Q: How can a binder cover greasy helix surfaces while also satisfying the polar groups of neighboring strands and loops? That is the problem posed by this glutaredoxin domain-containing protein from Micrococcales.

Target: MTPPTTMLDIPRTAHAEPEITIYGPEQCPNCEKAMGLFDRNKIAYTKITIEPGDKDHRYITEELGYTAAPVIVLTFTSGANPHTVHWGGHRMDMLMATKSLVANIRAAAEAETADEAVPVSA

Starting minibinder, 93 residues: GGKFNIDFDKLLSEKDLKDMRKELDKEKLKERQKVLKEFEEALEKKDVKKIRKLQKKYPGYFGKNPDQEFSDDYIANMKDLVKFLLMFLKKLQ

This is the structural model for those sequences.
Amino acid sequence: MTPPTTMLDIPRTAHAEPEITIYGPEQCPNCEKAMGLFDRNKIAYTKITIEPGDKDHRYITEELGYTAAPVIVLTFTSGANPHTVHWGGHRMDMLMATKSLVANIRAAAEAETADEAVPVSA
Amino acid sequence: GGKFNIDFDKLLSEKDLKDMRKELDKEKLKERQKVLKEFEEALEKKDVKKIRKLQKKYPGYFGKNPDQEFSDDYIANMKDLVKFLLMFLKKLQ
Repeated sequence: MTPPTTMLDIPRTAHAEPEITIYGPEQCPNCEKAMGLFDRNKIAYTKITIEPGDKDHRYITEELGYTAAPVIVLTFTSGANPHTVHWGGHRMDMLMATKSLVANIRAAAEAETADEAVPVSA
Repeated sequence: GGKFNIDFDKLLSEKDLKDMRKELDKEKLKERQKVLKEFEEALEKKDVKKIRKLQKKYPGYFGKNPDQEFSDDYIANMKDLVKFLLMFLKKLQ
């Protein structure tokens, strides 16, 4: 007799990887450091090259309020309302935290797939 | 273990630790740790007013959007990031 399964409320997409956007000028050594870290960890991102006065530059300076590149925006689409987490300037600690967050999401996804394949002990 | 859990120590390479030590001296490390612990406490309690107050007090940590909605998903993701940051800072000490 199989014991009753407690209704495990496993979110289907609660841990989707964030979309990562990197804003910075064409010549941006700290943008290169961020991109290098993401590349080495197989983490996808979009680099948006900004020039003074364009709409992307106004977005990060006027709406988000940052004055130093890179400006990095994580966009999370899980749940009912998308939201963002962002920062400006060279933040190695935030890059590392983002790497860890993505790694944790990927590990959880691998665990879910492996559990589906594991037979239940009699 | 080794089933489906992230081993946080495996995420930290020696290169990553060396790079972080270049960016943070010991005084900045202690200050950042103190601030992040305040964020962690507020996030654990889902204390939106405190989180917003901390963001205004320490504007270089997370977002400058004062109209940010603090959904449960946002709080959860912020808490994960803060937790990872605190663990990194502990390893640097």

A: Comparing binder substitutions with the best design so far, the baseline, offers clues. All structures here are modeled, so every effect on binding is a prediction.

Q: What do Q68N, D73Q and F84K do?

A: They rank far worse, with no reliable pose. Binder Q68 and D73 only graze the target, but F84 lies against target A97, S100, L101 and N104. Burying a lysine charge there is a plausible cost.

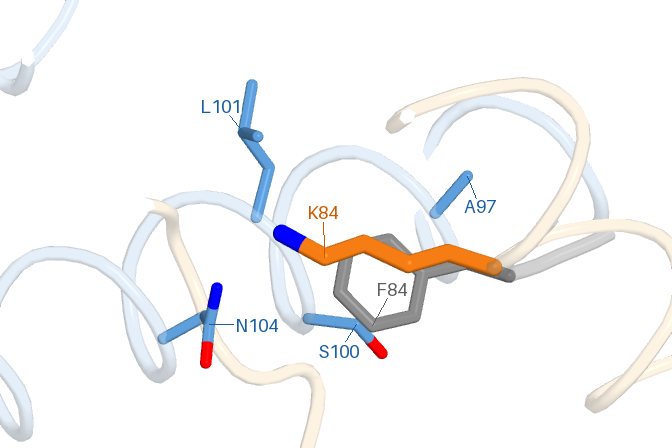
F84K overlaid on the baseline pose, with the old side chain gray, the new orange, and target A97, S100, L101 and N104 blue. Only one of the repeated predictions is pictured each time, with dashes for its possible hydrogen bonds; the text goes by what most predictions agree on, which may be fewer bonds.

Q: How about L17I, E23Y and L81Y?

A: These are expected to hurt badly, and the binder's placement becomes uncertain. In the baseline, L17 has no stable partner, E23 hydrogen-bonds to target H90, and L81 meets target A97 and L101. Tyrosine may crowd that hydrophobic patch.

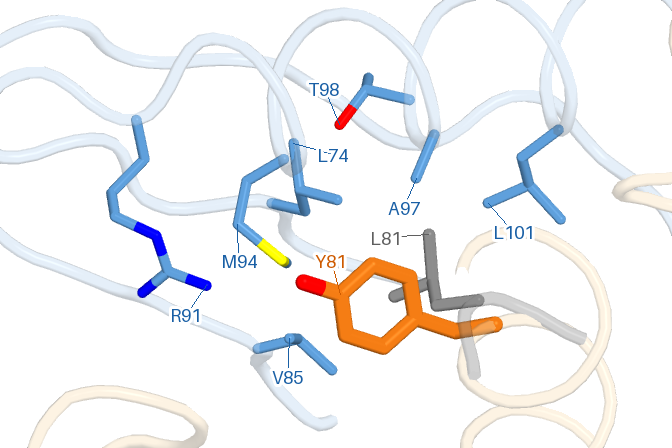
L81Y overlaid on the baseline pose near target V85, A97 and L101.

Q: And A76D with F88I?

A: The pair ranks better and becomes the baseline. I88 keeps phenylalanine's contacts with target M96 and A97, while D76 brushes target T13 where alanine had no steady partner. Binder F84 and M87 also gain target L8. The smaller isoleucine may let the helix settle, though neither substitution is isolated.

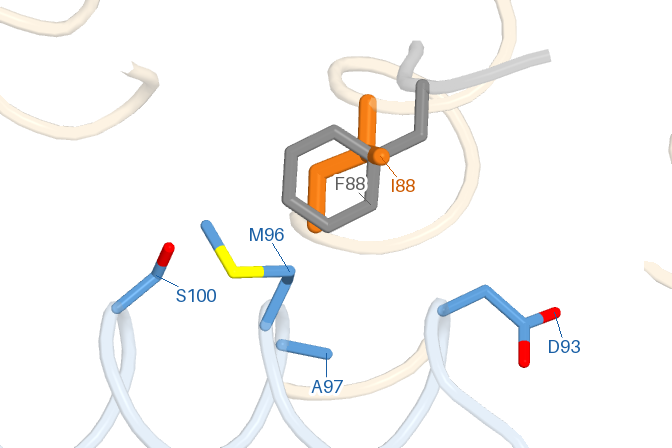
F88I beside target M96 and A97.

Q: What follows from L12F, F62Y and F84L?

A: This variant scores above the baseline and replaces it. Binder positions 12 and 62 keep target M96 and M94, respectively, and Y62 adds backbone hydrogen bonds to target Y66 and H86. L84 retains target I10, S100 and L101 but gives up L8, A97 and N104. The loop around Y62 trades several hydrogen bonds, perhaps for a better fit, but the credit is shared.

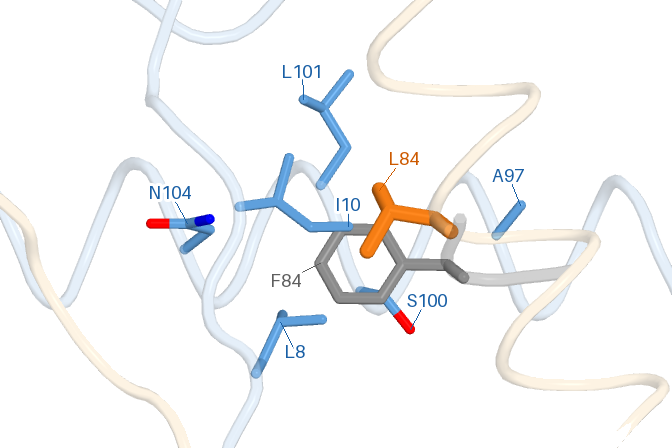
F84L among target I10, S100 and L101.

Q: What about E69L and N77Y?

A: They are predicted to bind far worse, without a dependable pose. Binder E69 normally hydrogen-bonds to target T84, and N77 to target H83. Leucine's side chain cannot do that, and tyrosine may be too large.

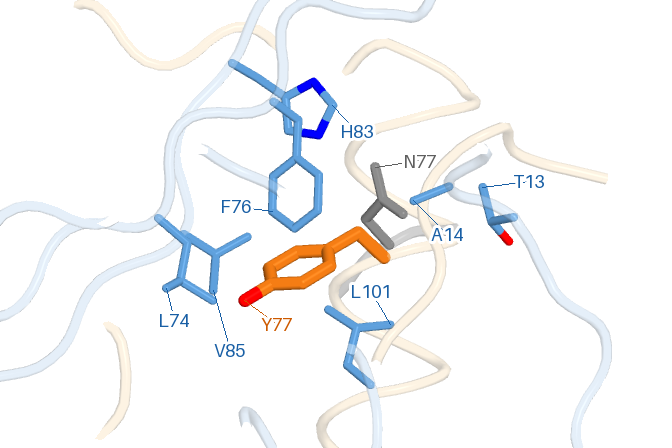
N77Y overlaid on the baseline pose near target T13, F76 and H83.

Q: How does a round with L11A, N65F and D80E go?

A: It scores far below the baseline. A11 keeps its backbone bond to target K99 but loses leucine's packing. F65 forfeits hydrogen bonds to target T84 and H86, and E80 leaves target T13 for L101 and N104. Any of these could contribute.

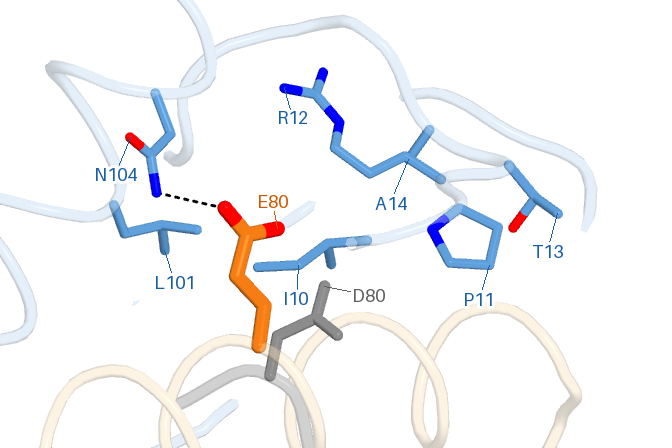
D80E with target T13, L101 and N104.

Q: And E23M, K64G and D80E?

A: That combination ranks far worse. M23 exchanges a hydrogen bond to target H90 for packing against M92, G64 loses bonds to target E62, L64 and H86, and E80 lets go of target T13. The new hydrophobic contact apparently cannot compensate.

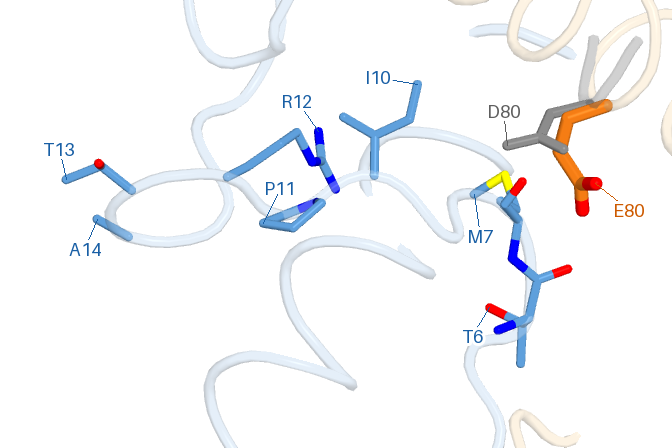
D80E near target P11, R12 and T13.

Q: What happens with G1W and L81F?

A: They are expected to hurt greatly. Binder position 1 has no lasting contact either way. F81 keeps target V85, A97 and L101 and adds L74 and M94, but binder Y61 and Y62 lose backbone bonds to target R91 and Y66. The ring may wedge that loop away.

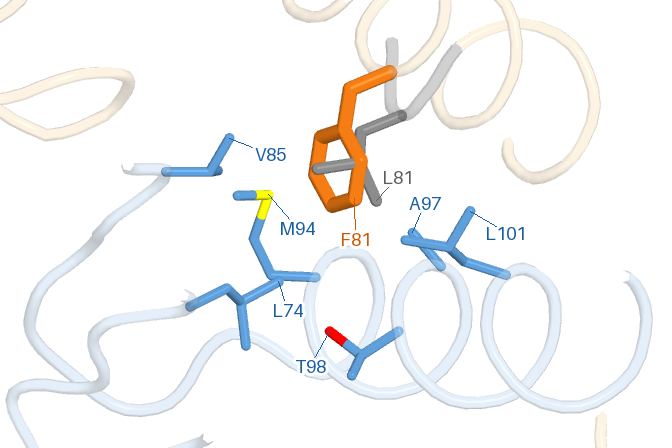
L81F among target L74, V85, M94, A97 and L101.

Q: Where do N65D and L84A land?

A: Far below the baseline. D65 loses asparagine's bonds to target T84, leaving a backbone bond to target H86. A84 touches target A97 instead of I10, S100 and L101, probably leaving that patch underfilled.

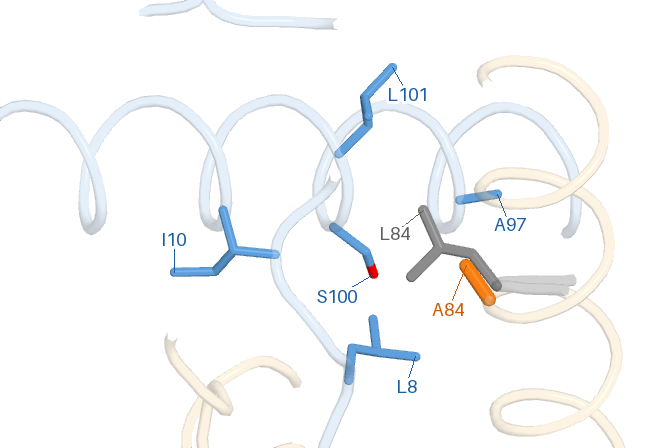
L84A with target I10, A97, S100 and L101.

Q: How do D73Y, Y74Q and L85W fare?

A: They rank far worse. Y73 abandons hydrogen bonds to target A80 and N81 for one to S78, and Q74 loses target V85. W85 gains target R91 and a bond to D93 but leaves A97. Added bulk may unseat this binder helix.

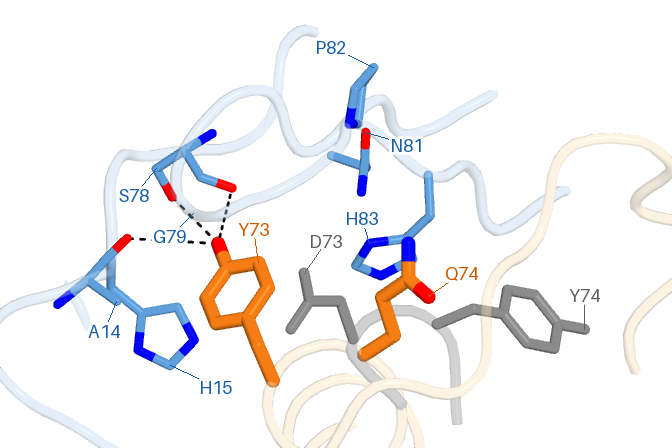
D73Y and Y74Q near target S78, N81 and H83.

Q: What of F12D, L17V and D80W?

A: Predicted binding is much worse. D12 keeps target M96 and adds a salt bridge to K99, while binder position 17 stays marginal. W80 swaps hydrogen bonds to target T13 for broad packing, including I10 and L101. With so much gained, the contacts do not readily explain the drop.

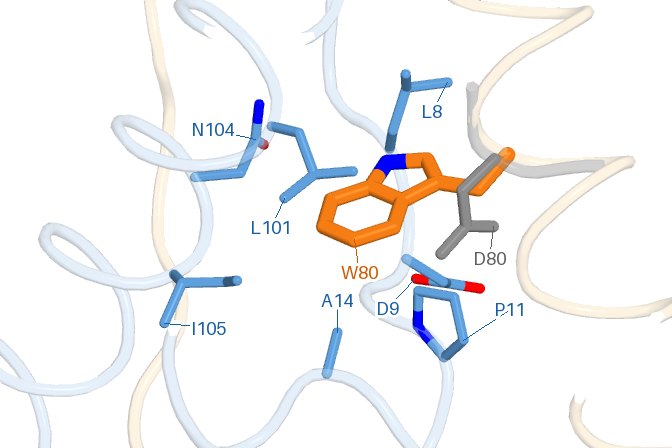
D80W among target L8, P11, L101 and I105.

Q: And D16E, E23K and D76P?

A: These score far below the baseline and yield no trustworthy pose. The original residues meet target M96, H90 and T13, respectively. Lysine reverses a charge and proline can disrupt a helix, so either could be responsible.

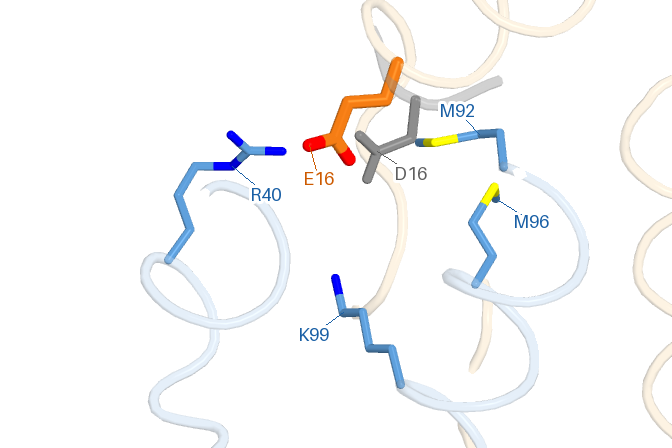
D16E overlaid on the baseline pose near target R40, M96 and K99.

Q: What comes of I6V, E69D and N77E?

A: The variant ranks far worse. V6 loses target L8, D69 no longer reaches target H83 or T84, and E77 keeps target F76 but drops the H83 hydrogen bond. Conserving charge, as E69D does, need not conserve reach.

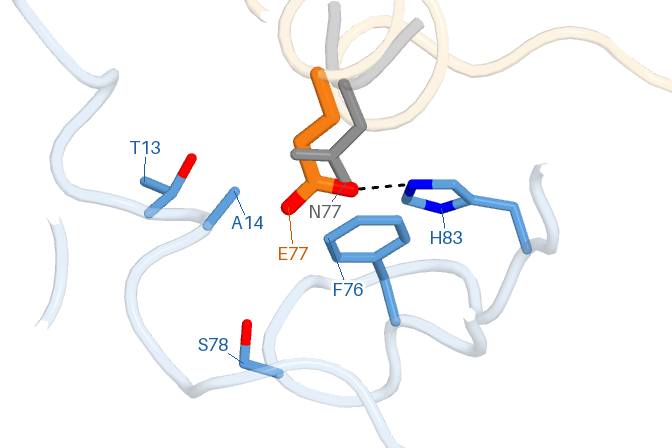
N77E beside target T13, F76 and H83.

Q: Suppose K64G, L84A and M87K are combined?

A: They are expected to hurt severely, and the pose moves. G64 loses target E62 and L64, while A84 again meets only target A97. K87 leaves target L8 and I10 for T2 and P3, perhaps because charge suits methionine's greasy partners poorly.

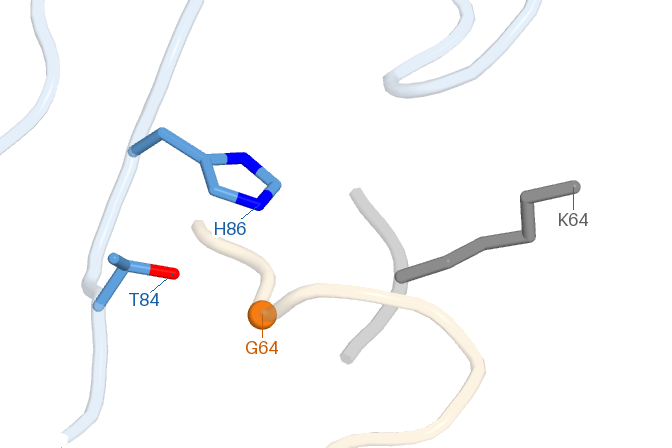
K64G near target T84 and H86, with the old binder overlaid on the new pose.

Q: What about K64G with N65E?

A: This pair is predicted to bind far worse. G64 retains only its backbone bond to target H86, and E65 holds target T84 but loses H86. Binder Y62 also loses its backbone bonds, suggesting that the loop's residues position one another.

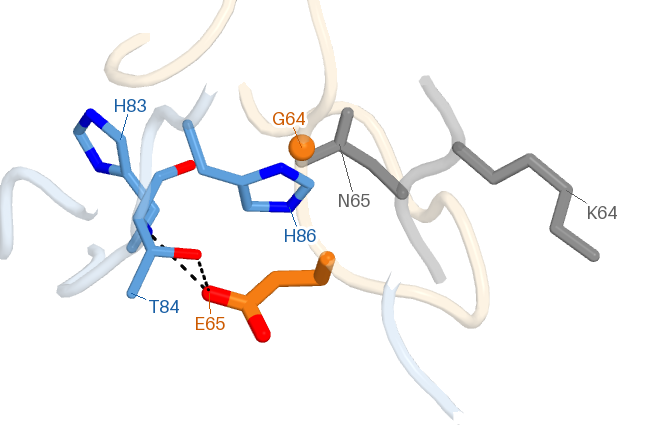
K64G and N65E near target H83, T84 and H86, with the old binder overlaid on the new pose.

Q: How do D9M and D73P compare?

A: They score far below the baseline. Binder D9 has little contact to lose, whereas P73 surrenders aspartate's hydrogen bonds to target A80 and N81. That loss seems the likelier cause.

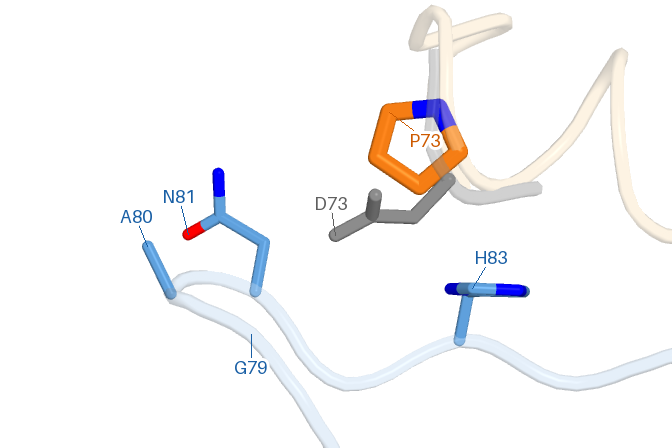
D73P beside target A80, N81 and H83.

Q: And a round of E23Q, K64H and D80N?

A: It ranks far worse. Q23 bonds to the backbone of target H90 and M92, but H64 merely skims the target around L64, and N80 loses target T13. Even these polar replacements seem unable to preserve the hydrogen-bond geometry.

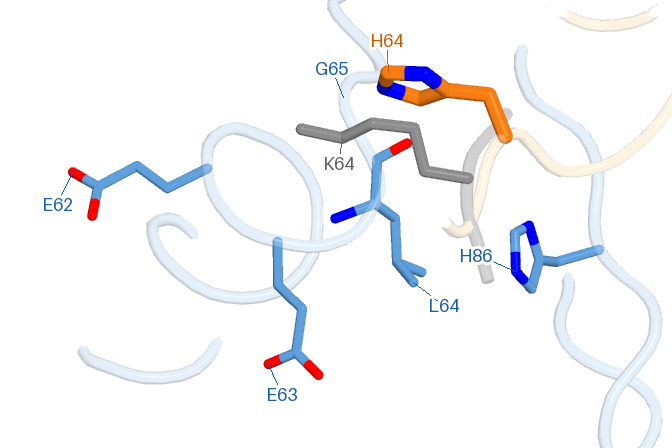
K64H near target E62, L64 and H86.

Q: Which design is best overall?

A: The one carrying L12F, F62Y, A76D, F84L and F88I. It ranks far better than the start, with a confidently predicted interface.

Its sequence: GGKFNIDFDKLFSEKDLKDMRKELDKEKLKERQKVLKEFEEALEKKDVKKIRKLQKKYPGYYGKNPDQEFSDDYIDNMKDLVKLLLMILKKLQ

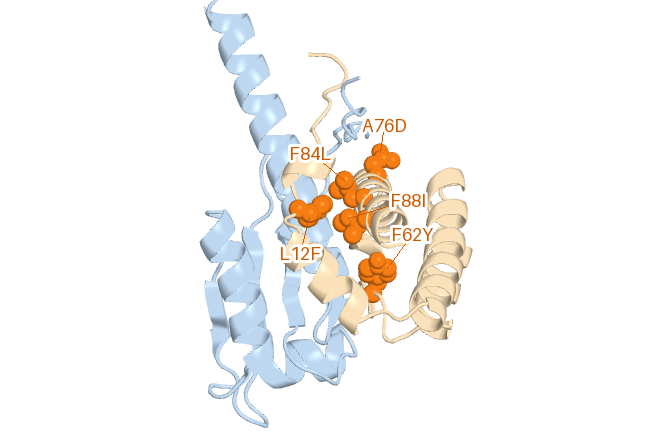
The final complex, with the target pale blue, the binder pale orange and side chains differing from the start as orange spheres.

Q: So what does this target want from a binder?

A: The predictions favor medium-sized hydrophobic side chains at binder L81, L84, L85, M87 and I88, covering the target helix from M94 to L101, plus L8 and I10. Binder F12 and M20 also cover target M96. Around that core, they favor polar groups of the proper reach: binder N65 and E69 for target T84, D73 for target N81, N77 for target H83 and D80 for target T13, alongside backbone bonds from the binder's Y62 to K64 loop.

They disfavor variants with aromatics at binder position 81, alanine or lysine at 84, glycine at 64, proline in the interface helix, or replacements of those polar anchors. Because the substitutions come in groups, each single-position preference remains an inference.